The target is a thioredoxin from Eurotiomycetidae fungi: MVVQEIKNRGDYDKALAGEKLVLIDCFATWCGPCKAIAPKVDEFSETFAAEVDVYKVDVDECSELAAELGVRAMPTFIFFKNGQKLESVAGASPEPILAAINKFK

The starting binder is an antibody Fv: VH: QVQLVQSGAEVKKPGSSVKVSCKASGGTLDDYVVSWVRQAPGQGLEWMGGIFASSGTTNYAQKFQGRVTITADESTSTAYMELSSLRSEDTAVYYCARDILSGDRPQGFDVWGQGTMVTVSS VL: QSVLTQPPSVSGAPGQRVTISCTGGNSNIGNRGKVHWYQQLPGAAPKLLIYGNFILMSGVPDRFSGSQSGTSASLAITGLQADDEADYYCQSLDKSTNLVFFGGGTQLTVL

Folding the sequences together gives this model.
């Protein structure tokens, strides 16, 4: 399953509407570490397609949403379930992301 | 990694002009705003203007309108700033900087040149 | 006079917390304007620390943080270190003119 981009508040609300685990990848186009981890996030999206829905948010295109999500470093990965925030993982390390997927799936 | 390398220091007389170059290596200027920022000795940073290299569209701070000309040469990845009718108050370090985000509106500057000292004295 | 107003100087002891304010208006900082923060060490070009009010640039320690409220922004530094002694500038785009403005700069002294 391809990682889908959240472009506005409506997309965000739809992404969080279900009961499935949601992972939001907060990135910027100028962020080197964000680019470096993107293939691994794509791999997680495919591997765990039954357990987690993976989205991305460009912090420049959705700056109000990024501020609401509390993004302070790039990249930031935020987990939701049933519309509620579970955990935030900052940095371009795949191991903490995988651990969070396994914990909450 | 993009780097910006500026031309060397200059000593100028009042009433003359100076033209400072800013060459990009390891990247391009084409889709970015390139700005010029100066700093007089002991003073703060002062934005002079910028150019969106792809279109050649410029925007200048009101203080410098009429005295500053910013140009870009995409074939050499070089931007230029020319300041005319120099006065002693124009003695400063002149920086070029490339915008972090592509597009024709400046946001913030993550890549800076090393600076060019321009001294105006009689 | 700068469009964006910063205190000329601030000081703090090692390990302490300091803040640097940046005050503007509705057309630059207000109405969800973005403020960027730069560190300038003596003899060096400015270095972007904080992008868009909150986001730390790569390699910037997390003891630096930014905030924005109304027409003001703030840079906070915790665990103050001697190496933090520098000049700090805020910068914003004026949305009504598309002109760029820097604050007047703040000299941080570590006592």
């Amino acid at each position: 399953m391809v990682v889908q981009e959240i472009k506005n508040r409506g997309d965000y609300d739809k992404a969080l509407a279900g009961e499935k685990l949601v992972l939001i990848d907060c990135f910027a186009t100028w962020c080197g570490p964000c680019k470096a981890i993107a293939p691994k996030v794509d791999e997680f999206s495919e591997t765990f397609a039954a357990e987690v829905d993976v989205y991305k948010v460009d912090v420049d295109e959705c700056s109000e949403l990024a501020a609401e999500l509390g993004v302070r470093a790039m990249p930031t990965f935020i987990f939701f379930k049933n519309g509620q925030k579970l955990e935030s993982v900052a940095g371009a390390s795949p191991e903490p992301i995988l651990a969070a997927i396994n914990k909450f799936k | 990694q993009v780097q910006l390398v500026q031309s060397g220091a200059e000593v100028k007389k009042p009433g003359s002009s100076v033209k400072v170059s800013c060459k990009a290596s390891g990247g391009t200027l084409d889709d970015y705003v390139v700005s010029w920022v100066r700093q007089a000795p002991g003073q703060g940073l002062e934005w002079m203007g910028g150019i969106f290299a792809s279109s050649g569209t410029t925007n200048y701070a009101q203080k410098f309108q009429g005295r500053v000309t910013i140009t870009a040469d995409e074939s050499t990845s070089t931007a230029y700033m020319e300041l005319s009718s120099l006065r002693s108050e124009d003695t400063a370090v002149y920086y070029c900087a490339r915008d972090i985000l592509s597009g024709d509106r400046p946001q913030g500057f993550d890549v800076w040149g090393q600076g060019t000292m321009v001294t105006v004295s009689s | 006079q700068s469009v964006l107003t910063q205190p000329p100087s601030v000081s703090g002891a090692p390990g302490q917390r300091v803040t640097i304010s940046c005050t503007g208006g509705n057309s630059n900082i207000g109405n969800r304007g973005k403020v960027h923060w730069y560190q300038q060490l003596p003899g060096a070009a400015p270095k972007l620390l904080i992008y868009g009010n909150f986001i730390l640039m790569s390699g910037v320690p997390d003891r630096f943080s930014g905030s924005q409220s109304g027409t003001s922004a703030s840079l906070a530094i915790t665990g103050l270190q001697a190496d933090d002694e520098a000049d700090y500038y805020c910068q914003s785009l004026d949305k009504s003119t598309n002109l760029v403005f820097f604050g007047g700069g703040t000299q941080l002294t570590v006592l």

The site comprises the target's loop residues Trp30, Val59, Asp60 and Val71 through Met74, with Ser63, Glu64 and Ala67 in helices. Antibody residues carry H: for the heavy chain or L: for the light, and are numbered sequentially along each chain; residues without a prefix are the target's. All structures and effects on binding here are model predictions, untested by any assay.

At the outset, H:Ile100, L:Tyr51 and L:Met57 lie against Trp30. Asp60 touches H:Leu101, hydrogen-bonds with L:Tyr51 and forms a salt bridge with L:Lys34, while Glu64 pairs with L:Arg32. In CDR-L2, L:Phe54 rests on Ala67, L:Ile55 meets Val59 and Met74, and the L:Leu56 backbone hydrogen-bonds to that of Arg72. Each step is compared with the incumbent, the best design so far.

Step 1 swaps H:Gly108 to Ala and L:Phe54 to Tyr. The predicted effect is positive, and both are kept. H:108, in CDR-H3, makes no lasting target contact either way, and the tyrosine rests on Ala67 as phenylalanine did. A hydrogen bond appears between the L:Gly66 backbone and Arg72, which may help, but neither swap can be credited alone.

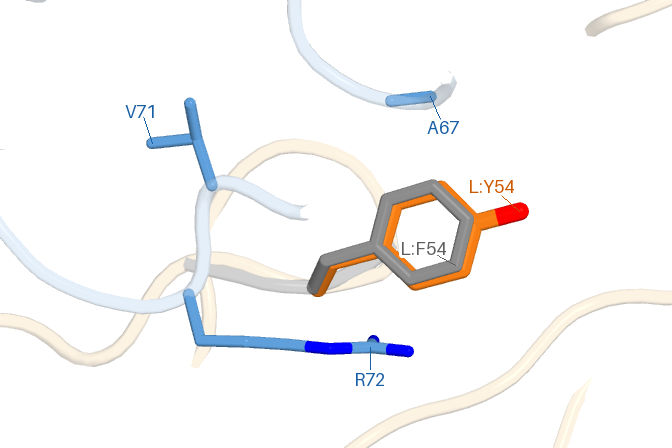
L:Phe54 to Tyr beside Ala67, Val71 and Arg72, with the old side chain gray, the new one orange and target residues blue. Here and below, any dashes link polar atoms that lie close in one sampled model; the text goes by what most predictions agree on, which may be fewer bonds.

Step 2 tries H:Gln107 to Ser and L:Arg32 to Asn. Predicted affinity is about level, so the incumbent stays. H:107 has no persistent contact before or after. In CDR-L1, asparagine replaces the packing and salt bridge at Glu64 with a hydrogen bond, suggesting that a neutral polar partner can serve this carboxylate.

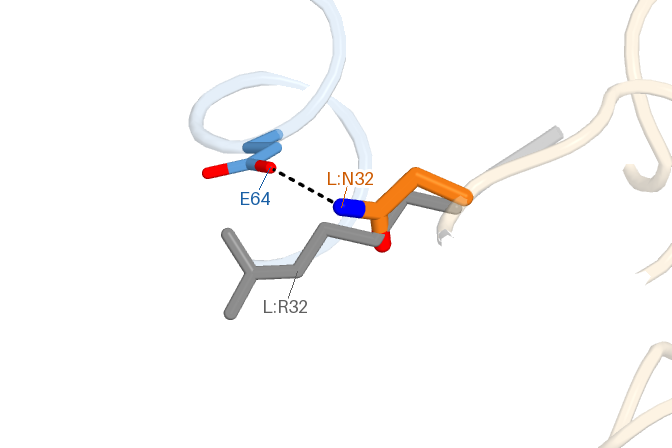
L:Arg32 to Asn, with Glu64.

Step 3 pairs L:Arg32 to Asn with L:Tyr54 to Phe. The calculation sees little difference, and neither is adopted. Asparagine both touches and hydrogen-bonds to Glu64, and the ring at L:54 covers Ala67 with or without its hydroxyl.

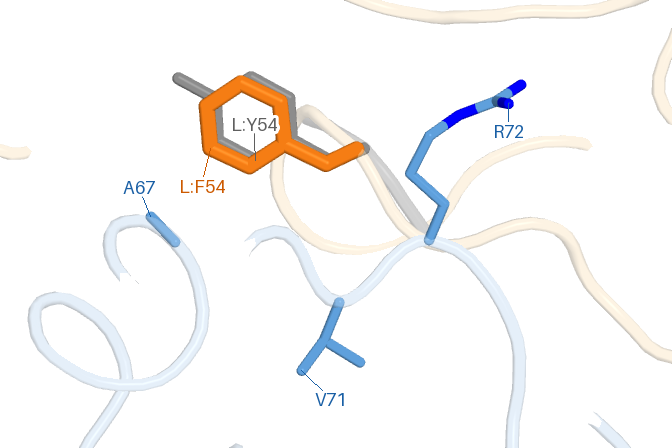
L:Tyr54 to Phe near Ala67, Val71 and Arg72.

Step 4 combines H:Val33 to Ile, H:Ile100 to Tyr and H:Leu101 to Val. The variant comes out far behind in the prediction and is dropped. The model cannot place it reliably, so its contacts are unknown. H:Val33, in CDR-H1, had no regular target contact, whereas the two CDR-H3 residues met Trp30 and Asp60. A bulky tyrosine might crowd Trp30, though any of the swaps could be responsible.

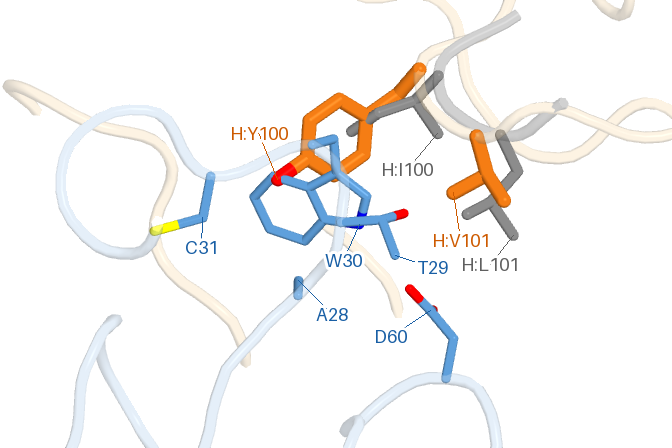
H:Leu101 to Val and H:Ile100 to Tyr, laid onto the earlier pose near Trp30 and Asp60.

Step 5 takes H:Ile100 to Tyr and L:Ile55 to Leu. Predicted affinity falls steeply, and the incumbent stands. Again there is no trustworthy pose. The shared tyrosine is a suspect, but leucine also branches differently from isoleucine and could alter the fit against Val59 and Met74.

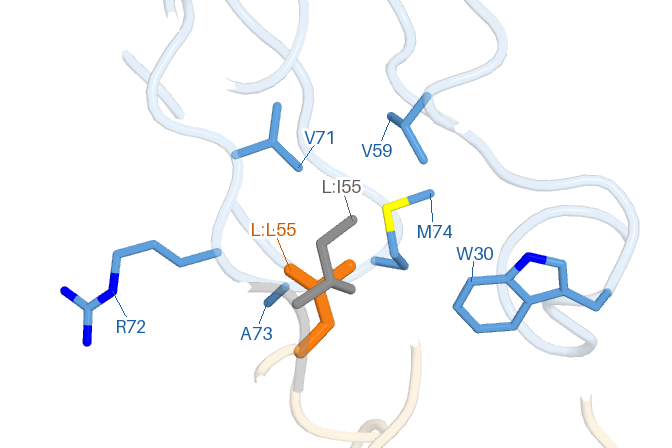
L:Ile55 to Leu among Trp30, Val59 and Val71 through Met74.

In step 6, the swaps are H:Leu101 to Trp and L:Ile55 to Val. The pair is strongly disfavored by the calculation and discarded. With no dependable structure, the explanation is conjecture: tryptophan may be too bulky beside Asp60, and valine may leave a gap in a hydrophobic patch.

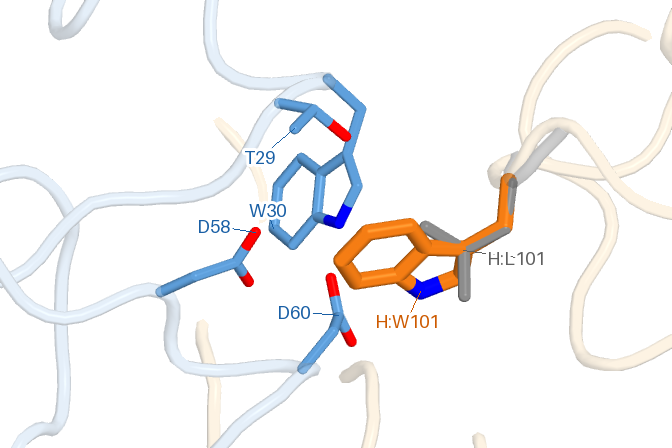
H:Leu101 to Trp, overlaid on the earlier pose beside Thr29, Trp30, Asp58 and Asp60.

Step 7 changes L:Arg32 to His and L:Tyr51 to Ile. This design is expected to be a much weaker binder and is set aside. Its pose is uncertain. Since asparagine did without the Glu64 salt bridge, suspicion leans toward the framework position L:51, where isoleucine offers neither a ring for Trp30 nor a hydroxyl for Asp60. Histidine is not cleared, however.

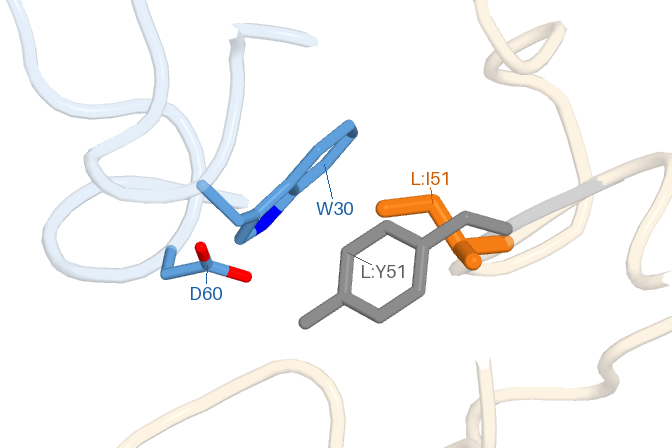
L:Tyr51 to Ile, placed on the earlier pose with Trp30 and Asp60.

Step 8 swaps H:Leu101 to Arg and L:Leu56 to Ala. Predicted affinity rises, making this the incumbent. Arginine keeps leucine's contact with Asp60 and adds salt bridges to Asp60 and Glu61. Alanine preserves the bond to Arg72, which uses only backbone atoms. Positive charge facing an acidic patch is the plausible source of the gain, although it is not tested alone.

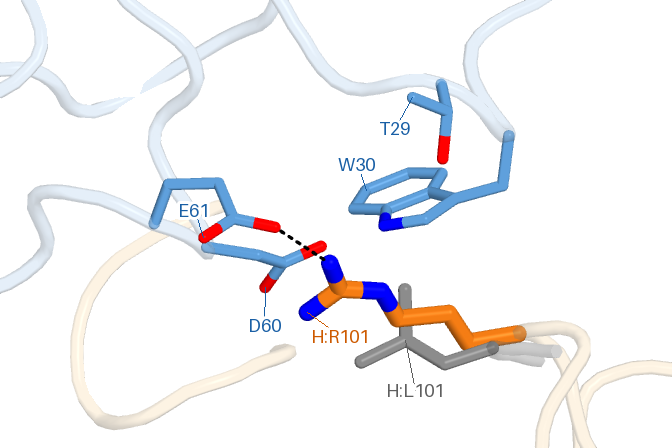
H:Leu101 to Arg near Thr29, Trp30, Asp60 and Glu61.

Step 9 brings together H:Gln107 to Ser and L:Tyr54 to Phe. The design comes out ahead in the prediction, and both swaps carry forward. The contacts do not say why: H:107 still has no stable hold on the target, and L:54 still rests on Ala67.

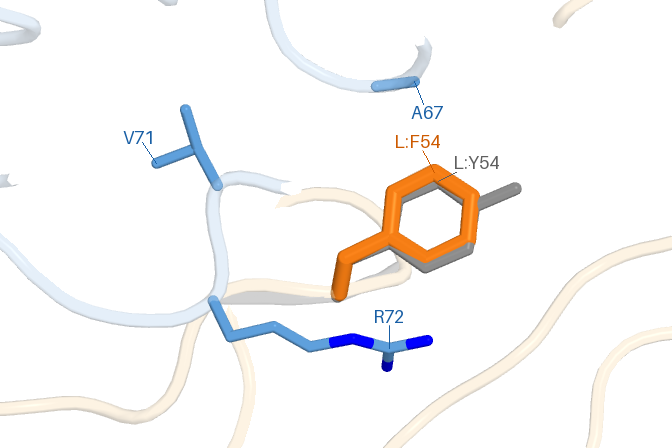
L:Tyr54 to Phe, shown with Ala67, Val71 and Arg72.

Step 10 tries H:Ile100 to Ser and L:Arg32 to Asn. The predicted effect is strongly negative, so neither is kept. Serine only grazes Trp30, while asparagine again touches and hydrogen-bonds to Glu64, and L:Phe54 picks up contact with Arg72. Because asparagine was tolerated earlier, the lost hydrophobic packing on Trp30 is the likelier cause.

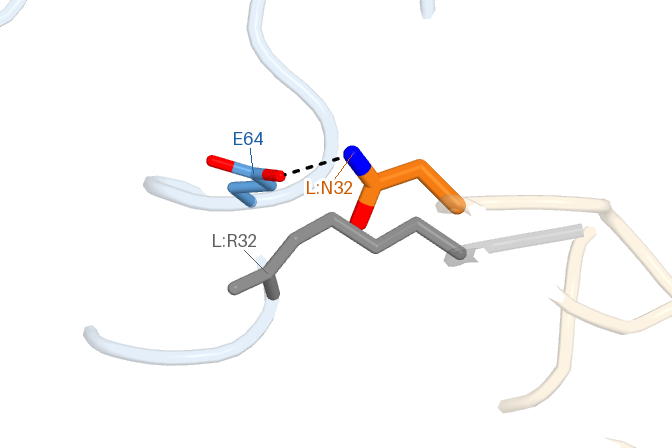
L:Arg32 to Asn beside Glu64.

Step 11 changes H:Gly103 to Thr, H:Arg105 to Ile and L:Phe54 to Tyr. The trio is favored by the calculation and becomes the incumbent. Neither CDR-H3 position engages the target consistently, before or after, and L:54 stays on Ala67. An effect on loop shape is conceivable, but the contacts leave the gain unexplained.

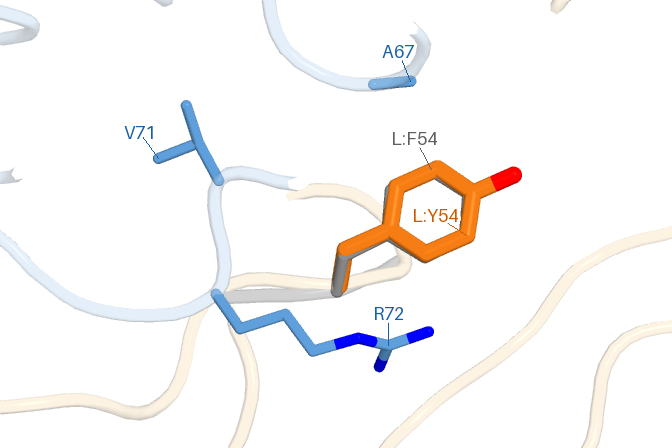
L:Phe54 to Tyr, with Ala67, Val71 and Arg72.

Step 12 makes the swaps H:Ile100 to Val, L:Arg32 to Leu and L:Ile55 to Pro. Predicted affinity falls sharply, and the incumbent holds. No reliable pose emerges, and each swap has a possible cost. Valine offers Trp30 less surface, leucine cannot hydrogen-bond with Glu64, and proline could distort CDR-L2, where L:Ile55 now touches Val59, Val71, Ala73 and Met74.

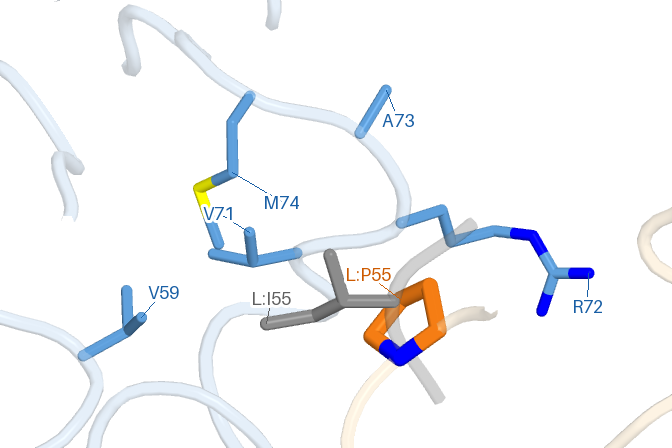
L:Ile55 to Pro beside Val59 and Val71 through Met74.

Step 13 takes L:Ala56 to Leu and L:Met57 to Phe. The pair lands far behind in the prediction and is rejected. The model finds no convincing placement. Leucine made the backbone bond to Arg72 in earlier incumbents, so the likelier trouble is a rigid ring replacing the flexible methionine against Trp30.

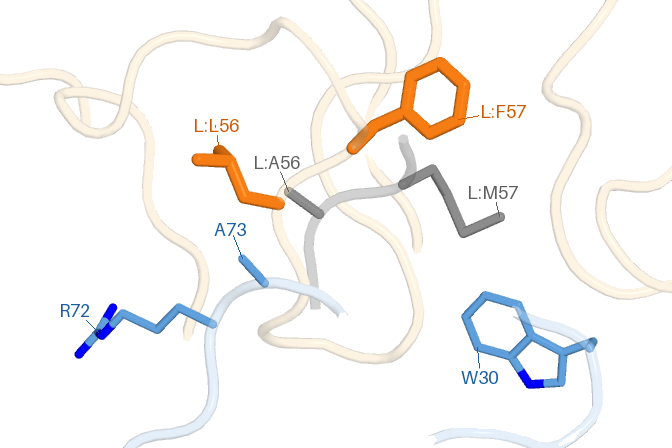
L:Ala56 to Leu and L:Met57 to Phe near Trp30, Arg72 and Ala73.

Step 14 swaps H:Ile100 to Pro and H:Arg101 to Gln. A much weaker binder is expected, and the incumbent remains. Proline still meets Trp30, but glutamine trades the packing and salt bridge at Asp60 for a hydrogen bond. The lost charge may contribute, yet uncharged leucine served in earlier incumbents, so proline's constraint on the loop may matter too.

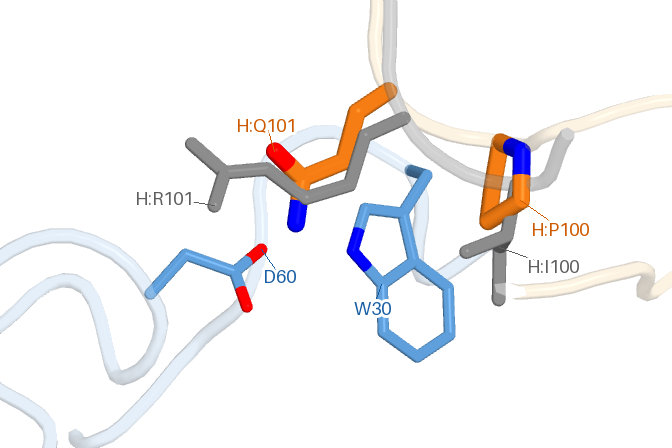
H:Arg101 to Gln and H:Ile100 to Pro, with Trp30 and Asp60.

Step 15 combines L:Arg32 to Tyr, L:Tyr51 to Trp and L:Ile55 to Phe. The calculation disfavors this heavily, and it is not kept. The tryptophan spreads onto Ala28, Val59 and Met74, and the phenylalanine reaches Ser63, Ala66 and Arg72. L:Lys34 bonds with Asp60, and L:Tyr54 with Glu64. However, L:32 lets go of Glu64, the L:51 hydrogen bond to Asp60 disappears, H:Arg101 stops packing on Asp60, and L:Gly66 loses its bond to Arg72. The larger rings seem to broaden contact at the expense of specific pairings.

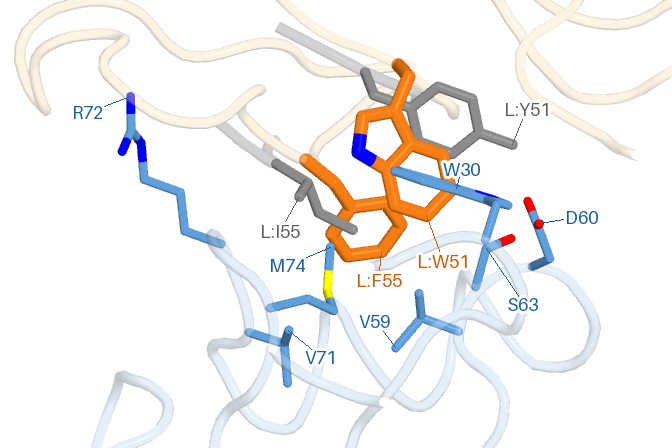
L:Ile55 to Phe and L:Tyr51 to Trp among Trp30, Val59, Asp60, Ser63, Val71, Arg72 and Met74.

The best design overall is the one from step 11: VH: QVQLVQSGAEVKKPGSSVKVSCKASGGTLDDYVVSWVRQAPGQGLEWMGGIFASSGTTNYAQKFQGRVTITADESTSTAYMELSSLRSEDTAVYYCARDIRSTDIPSAFDVWGQGTMVTVSS VL: QSVLTQPPSVSGAPGQRVTISCTGGNSNIGNRGKVHWYQQLPGAAPKLLIYGNYIAMSGVPDRFSGSQSGTSASLAITGLQADDEADYYCQSLDKSTNLVFFGGGTQLTVL

It carries H:Arg101, H:Thr103, H:Ile105, H:Ser107, H:Ala108, L:Tyr54 and L:Ala56. Its interface is modelled with confidence, and it is predicted to bind far more strongly than the start.

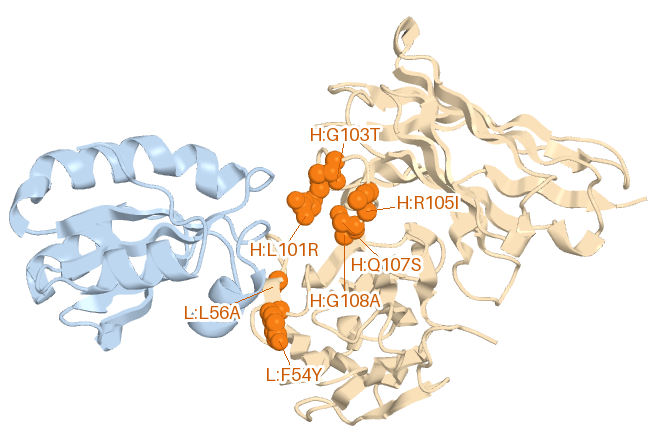
The final complex, with the target pale blue, the binder pale orange and side chains that differ from the start as orange spheres.

For this target, the predictions favor a close hydrophobic fit flanked by partners for its acidic residues. Trp30 is best served by H:Ile100, L:Met57 and the ring of L:Tyr51, while L:Ile55 fills the patch formed by Val59, Val71, Ala73 and Met74. Asp60 suits the hydroxyl of L:Tyr51 and a positive charge at H:101. Glu64 appears to want a hydrogen-bond donor at L:32, either arginine or asparagine. Ala67 accepts phenylalanine or tyrosine at L:54, and Arg72 is held by the backbones of L:56 and L:Gly66, with alanine sufficient at L:56.

The predictions argue against reshaping H:Ile100, L:Tyr51, L:Ile55 or L:Met57, whether with larger rings, smaller side chains or proline. Every variant that altered any of them fell far behind, though always with other swaps present. The noncontacting positions of CDR-H3 look like safer places to explore.